An antibody Fv against the regulatory protein ArsR

The target was ArsR, a bacterial regulatory protein, and the sequence used may be just one domain of it. The site was a largely helical surface with adjoining loops, mixing alanines, prolines and aromatic rings with charged side chains.

Target sequence: MATDPLSLTFAALADPTRRAILARLADGPATVKELSAPFAMTGPAVSKHLKVLERAGLICRGRDAQWRPCTLDAAPLRQVAEWAEPYRRFWMR

Starting Fv: VH: EVQLQQPGPVLVKPGPSVKISCKASGFDITYYGIHWVKQSHGKSLEWIGLVYSVLGPAYYNQQFKGKATLTVDTSSSTAYMDLNSLTSEDSAVYYCTRLWRLGLDEAVWGTGTTVTVSS VL: QIVLTQSPALMAASPGEKVTITCSVSSSVNSKYLHWYQQKSETSPKPWIYGASNLASGVPVRFSGSGSGTSYSLTISSMEAEDAATYYCQQNYSSPPTFGGGTKLEIK

Backbone model:
């Protein structure tokens, strides 16, 4: 059963570690090693988070087979913003 | 409009620590990482690290691990850098900055704080 | 870490001269993450060129940037006295972000 793209995005964002990873990637590309350094987590544990983000389309992997940085792809975030926009009037008045 | 305000020059003795503030105005600090950069007199710029207020761990250049500690106080919209165990080699101008983000937001540099460690 | 080598370290130009400053990068970077800053005495660096070729707000059109991979340049088509400053390239493609050693440009 296929999960729609918006649901994949929300599921990926429902984790504070994954949100922190996205924030870091907004400031530039990063490898798994670089993303792992400040967390109390192993490289494999961080890689599991990256797979979730990649499946949701929120990150891309680099072309260099040896050096494979993650980069932010914000297109799914635009879908979240568009979904939320009709509700903005409830807190912006 | 968008500004990062730092204190003016400070003169300190070797050994203790100094804490440098970086107050953000004109933007919401919770959406950004704040970078810190050292500029030694007549020398190139060196990246110290990056800190987030909400999501974040701090990220450090290996050269500055143990020397610098980066924090953010969201309620005051202020980032801080604490430099410990001061020596004359720490004498420099220190900047906080919001660096370029993929062609989105233009970089903003703090006003700079000159630290002089007199022996 | 990625080393940026700027050339020349120091140069002077007469008003009206074309100026070219180079930034050699020790391994290839994506040009979107290569930037230039202008710094005058006693002031903070100013954003100047981002993504190798895009002018920051308020930068005169006589400035341009180009390059890819390991070789980047900043060009002033016609030098003016106000352009005297130190110019730094910076990469944010690979952590840690690194800066070039600077090119001090003086007016003759």
């Amino acid at each position: 059963m296929a999960t729609d793209p918006l649901s994949l995005t929300f599921a990926a964002l429902a984790d504070p570690t994954r949100r922190a990873i996205l924030a870091r990637l907004a400031d530039g590309p990063a490898t798994v090693k670089e993303l792992s350094a400040p967390f109390a987590m192993t490289g494999p544990a961080v890689s599991k988070h990256l797979k979730v983000l990649e499946r949701a389309g929120l990150i891309c992997r680099g072309r260099d087979a040896q050096w494979r940085p993650c980069t932010l792809d914000a297109a799914p975030l635009r879908q979240v913003a568009e979904w939320a926009e009709p509700y903005r009037r409830f807190w912006m008045r | 409009e968008v500004q990062l305000q730092q204190p003016g020059p400070v003169l300190v003795k070797p050994g203790p620590s100094v804490k440098i503030s970086c107050k953000a105005s004109g933007f919401d600090i919770t959406y950004y990482g704040i970078h810190w950069v050292k500029q030694s007199h007549g020398k190139s710029l060196e990246w110290i690290g990056l800190v987030y207020s909400v999501l974040g761990p701090a990220y450090y250049n290996q050269q500055f691990k143990g020397k610098a500690t980066l924090t953010v106080d969201t309620s005051s919209s202020t980032a801080y850098m604490d430099l410990n165990s001061l020596t004359s080699e720490d004498s420099a101008v220190y900047y906080c900055t919001r660096l370029w983000r993929l062609g989105l937001d233009e970089a903003v540099w703090g006003t700079g704080t000159t630290v002089t460690v007199s022996s | 870490q990625i080393v940026l080598t700027q050339s020349p370290a120091l140069m002077a130009a007469s008003p009206g001269e074309k100026v070219t400053i180079t930034c050699s990068v020790s391994s290839s970077v994506n040009s979107k993450y290569l930037h230039w800053y202008q710094q005058k005495s006693e002031t903070s660096p100013k954003p100047w060129i981002y993504g190798a070729s895009n002018l920051a707000s308020g930068v005169p059109v006589r400035f341009s940037g180009s390059g890819s991979g390991t070789s980047y340049s900043l060009t002033i088509s016609s030098m003016e006295a106000e352009d005297a400053a130190t110019y730094y390239c910076q990469q944010n493609y690979s952590s840690p972000p690194t800066f070039g050693g600077g090119t001090k440009l003086e007016i003759k």

Every structure and binding effect described here was computed, not measured. Binder residues carry H: or L: for the heavy or light chain and are numbered sequentially along each chain; residues without a prefix belong to the target.

In the starting model, H:H35 and H:Y52 hydrogen-bonded to D27, and L:N92 to its backbone. CDR-H2 lay against helical residues A23, R24, P38 and F39, while the light chain met P29, E34 and W67.

The first design, H:L50->F + H:R101->Y, replaced a CDR-H2 leucine resting on D27 and a CDR-H3 arginine against A26. This mutant was predicted to bind less avidly than the starting Fv. It gave no reliable pose. The rings may have crowded this stretch of the target, but their effects could not be separated.

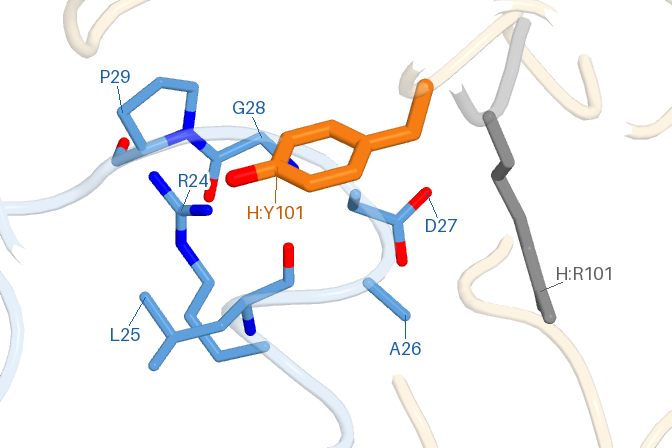
H:R101->Y is overlaid on the earlier pose near target residues R24 to P29, with the old side chain gray, the new one orange and the target's residues blue. Throughout, dashed lines are the polar contacts of just the one model drawn; the description keeps to bonds found in a majority of the models.

Next, H:P57->Y + H:Y59->K + L:Y93->F changed a proline against P38 and F39, a tyrosine against R24 and P38, and a CDR-L3 tyrosine against P29 and W67. Carrying these, the binder formed a weaker modelled interaction than the start. Its placement was uncertain; lysine near the positive R24 was one possible liability.

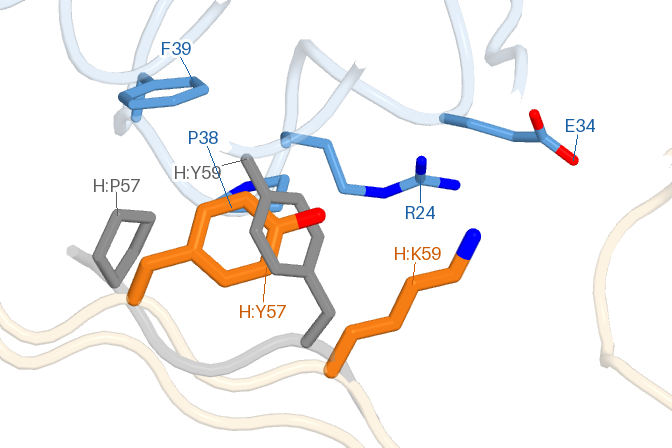
H:P57->Y + H:Y59->K is shown with target R24, E34, P38 and F39.

H:L50->K changed only the leucine on D27. With it, the predicted association seemed to deteriorate from the start. Lysine might have paired with the aspartate, but no dependable pose emerged. Burying a long, charged side chain probably cost more than any pairing returned.

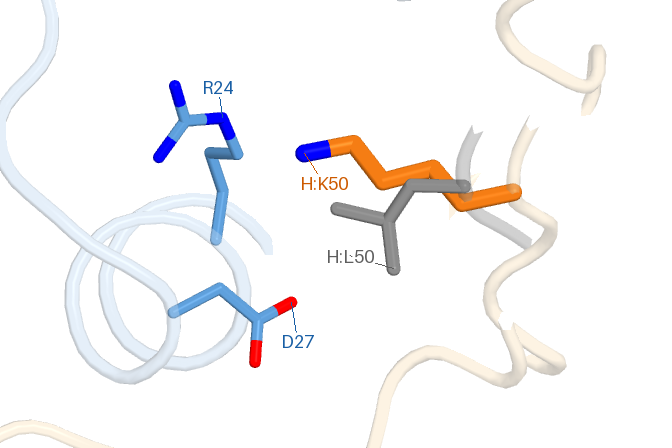
H:L50->K is shown with target R24 and D27.

H:L55->I + L:Y33->F + L:Y93->D altered the leucine on A23, the CDR-L1 tyrosine on P29, and the tyrosine on P29 and W67. Once these were introduced, the computed interaction weakened relative to the start. The geometry was unresolved, although trading an aromatic ring for aspartate beside proline and tryptophan was a plausible cause.

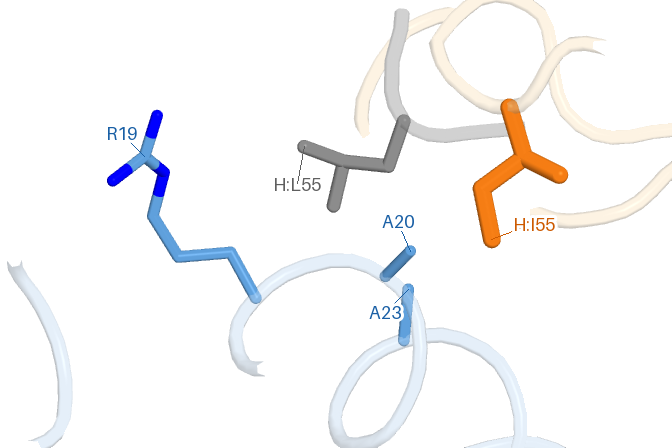
H:L55->I is overlaid on the earlier pose beside target R19, A20 and A23.

H:Y52->F + H:R101->L replaced the arginine on A26 and a tyrosine that lay against A23 and R24, hydrogen-bonding to D27 and the A23 backbone. The mutant was expected to bind less avidly than the start. It could not be placed with confidence. Losing the hydroxyl may have mattered, though that substitution was not tested alone.

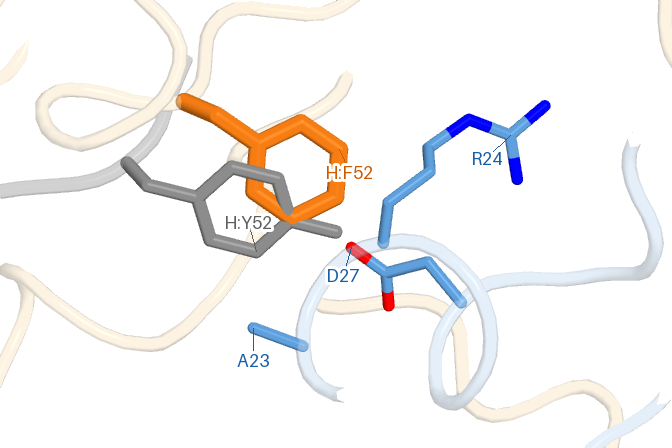
H:Y52->F is shown with target A23, R24 and D27.

H:L50->V + H:A58->V shortened the leucine on D27 and enlarged a CDR-H2 alanine that grazed P38. Carrying both, the binder formed a far stronger predicted interaction than the start and became the best design so far. H:V50 only brushed D27, as H:V58 did P38. Elsewhere, H:Y52 gained packing against D27, H:V54 against A20 and H:L55 against P16, while H:Y52 lost its bond to the A23 backbone and L:S95 left E34. The pair probably let CDR-H2 reseat, and neither could be credited alone.

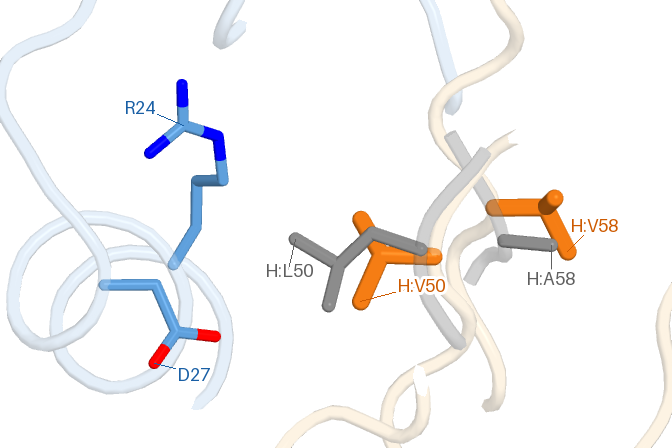
H:L50->V + H:A58->V is shown with target R24 and D27.

On that background, H:G33->L added a side chain to a CDR-H1 glycine that scarcely reached D27. With it, the modelled association seemed to deteriorate sharply. No trustworthy pose remained, suggesting there was no room for leucine beside the aspartate.

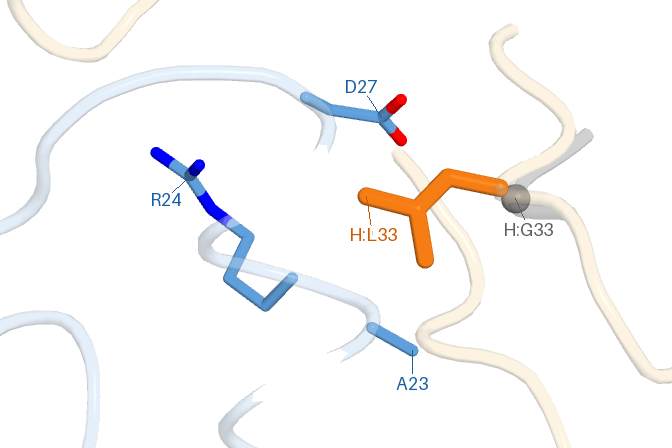
H:G33->L is overlaid on the earlier pose beside target A23, R24 and D27.

H:G56->S changed a CDR-H2 glycine with no consistent target contact. Once it was introduced, the predicted interaction strengthened over the double-valine design, and it was kept. The serine also stayed off the target, so contacts did not explain the gain; it may have steadied the loop.

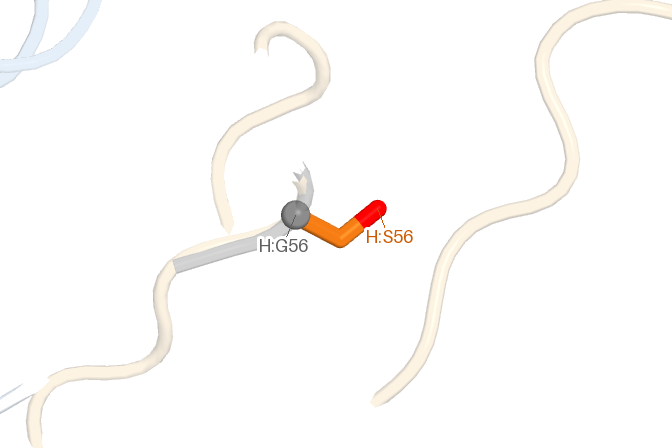
H:G56->S is shown with no target residue near enough to draw.

H:Y52->W enlarged the tyrosine that now lay against A23, R24 and D27 and hydrogen-bonded to D27. The mutant was predicted to bind far less avidly than the best design so far. It had no convincing pose, perhaps because the indole was too bulky and lacked the hydroxyl that served D27.

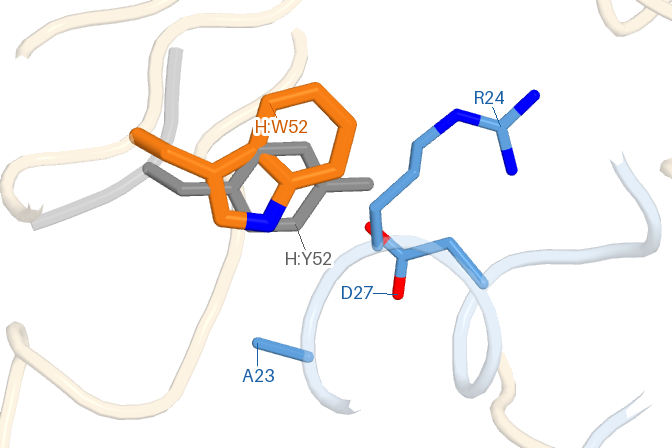
H:Y52->W is shown with target A23, R24 and D27.

H:V54->I + L:S94->G extended a CDR-H2 valine on P16 and A20 and removed a CDR-L3 side chain that skimmed W67. Carrying both, the binder formed a stronger computed interaction and became the best design so far. Isoleucine kept both contacts and reached R19, while the glycine made no lasting contact. Fuller packing along the helix was a likely reason, though either substitution could have contributed.

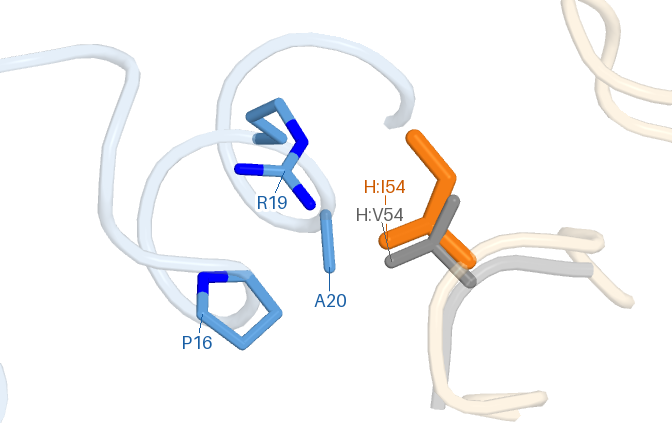
H:V54->I is shown with target P16, R19 and A20.

L:N30->D put a charge on a CDR-L1 position with no regular target partner. With it, the predicted association seemed to hold level with the best design so far, and it was not retained. Aspartate found no partner either, consistent with a position outside the interface.

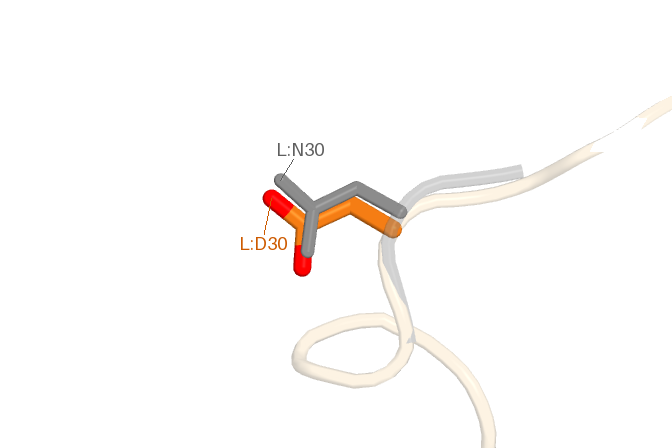
L:N30->D is shown with no target residue in drawing range.

H:P57->S replaced the proline against P38 and F39. Once it was introduced, the modelled interaction persisted essentially unaltered, and the best design so far kept its proline. Serine touched P38 but not F39, and H:R101 gained a salt bridge to D27. The loss and gain may have cancelled.

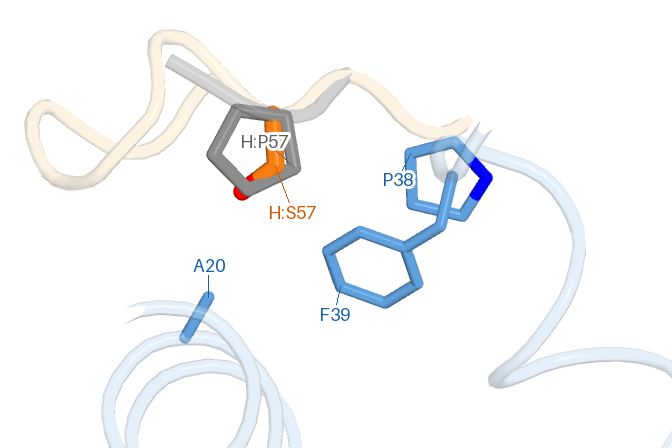
H:P57->S is shown with target A20, P38 and F39.

L:S95->Y enlarged a CDR-L3 serine that by then was touching E34 again. The mutant was expected to bind less avidly than the best design so far. Tyrosine still lay against E34, so the contacts left the loss unexplained; its extra bulk found no new partner.

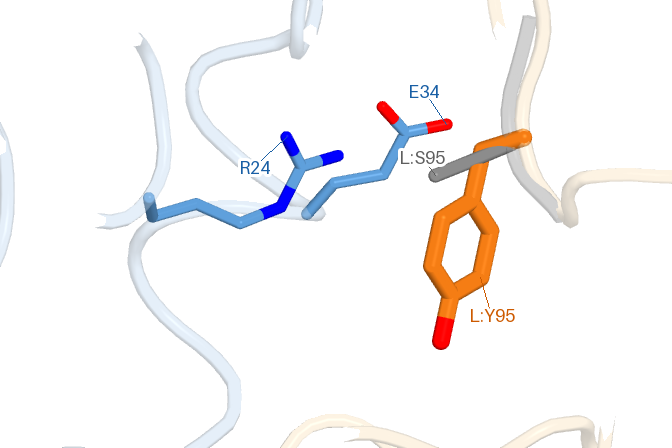
L:S95->Y is shown with target R24 and E34.

H:Y52->W + L:N92->Y replaced the tyrosine hydrogen-bonded to D27 and the CDR-L3 asparagine bonded to the D27 backbone. Carrying both, the binder formed a far weaker predicted interaction than the best design so far. No pose was credible. Tryptophan alone had already been very costly, so this said little about L:N92.

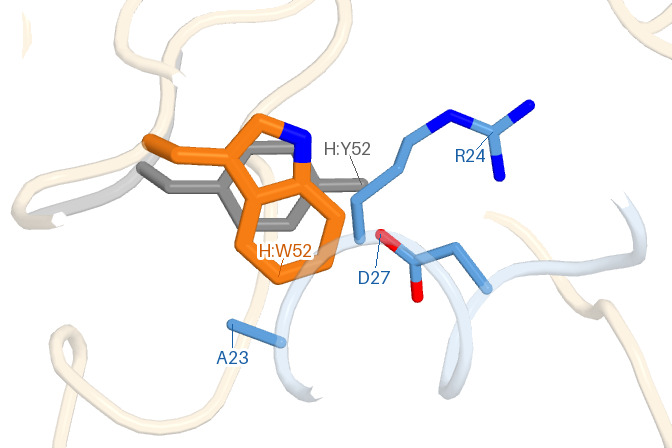
H:Y52->W is overlaid on the earlier pose beside target A23, R24 and D27.

H:D28->S + H:Y59->F + L:P97->V changed the tyrosine on R24 and P38, along with CDR-H1 and CDR-L3 residues lacking stable target contacts. With these, the predicted association seemed to improve on the best design so far, and all were kept. Phenylalanine retained R24 and P38 and added L35, while the other two stayed clear of the target. A less polar ring may have suited that leucine, but its contribution was not isolated.

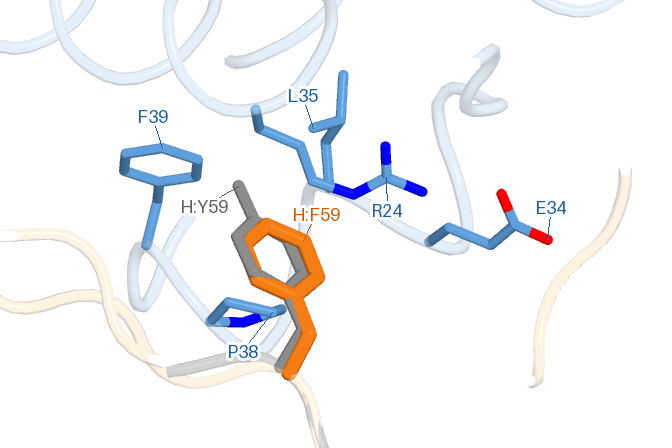
H:Y59->F is shown with target R24, E34, L35, P38 and F39.

That design was the best overall and was predicted to bind far better than the start, with a confidently modelled interface. It carried H:D28->S + H:L50->V + H:V54->I + H:G56->S + H:A58->V + H:Y59->F + L:S94->G + L:P97->V.

Final Fv: VH: EVQLQQPGPVLVKPGPSVKISCKASGFSITYYGIHWVKQSHGKSLEWIGVVYSILSPVFYNQQFKGKATLTVDTSSSTAYMDLNSLTSEDSAVYYCTRLWRLGLDEAVWGTGTTVTVSS VL: QIVLTQSPALMAASPGEKVTITCSVSSSVNSKYLHWYQQKSETSPKPWIYGASNLASGVPVRFSGSGSGTSYSLTISSMEAEDAATYYCQQNYGSPVTFGGGTKLEIK

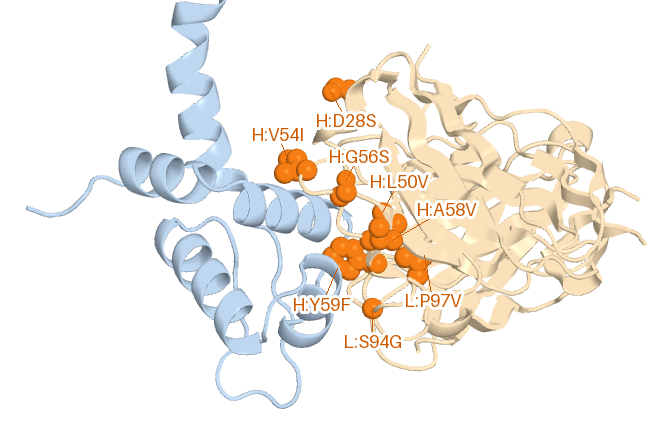
The whole final complex is shown with the target pale blue, the binder pale orange and side chains differing from the start as orange spheres.

The predictions favored a binder that held D27 without crowding it, through hydrogen bonds from H:H35 and H:Y52 and a bond from L:N92 to its backbone. Nearby, they preferred glycine at H:33 and valine at H:50, the latter tested only alongside H:V58. CDR-H2 did best presenting nonpolar side chains to the helices: H:I54 on P16, R19 and A20, H:L55 on P16 and T17, and H:F59 on R24, L35 and P38. Serine was preferred to glycine at H:56, and H:57 accepted proline or serine. H:R101 on A26, H:L102 on L72, L:Y33 on G28 and P29, and L:Y93 on P29 and W67 completed the interface, though none was varied alone. The clearest things to avoid were tryptophan at H:52 and leucine at H:33, followed by lysine at H:50 and tyrosine at L:95.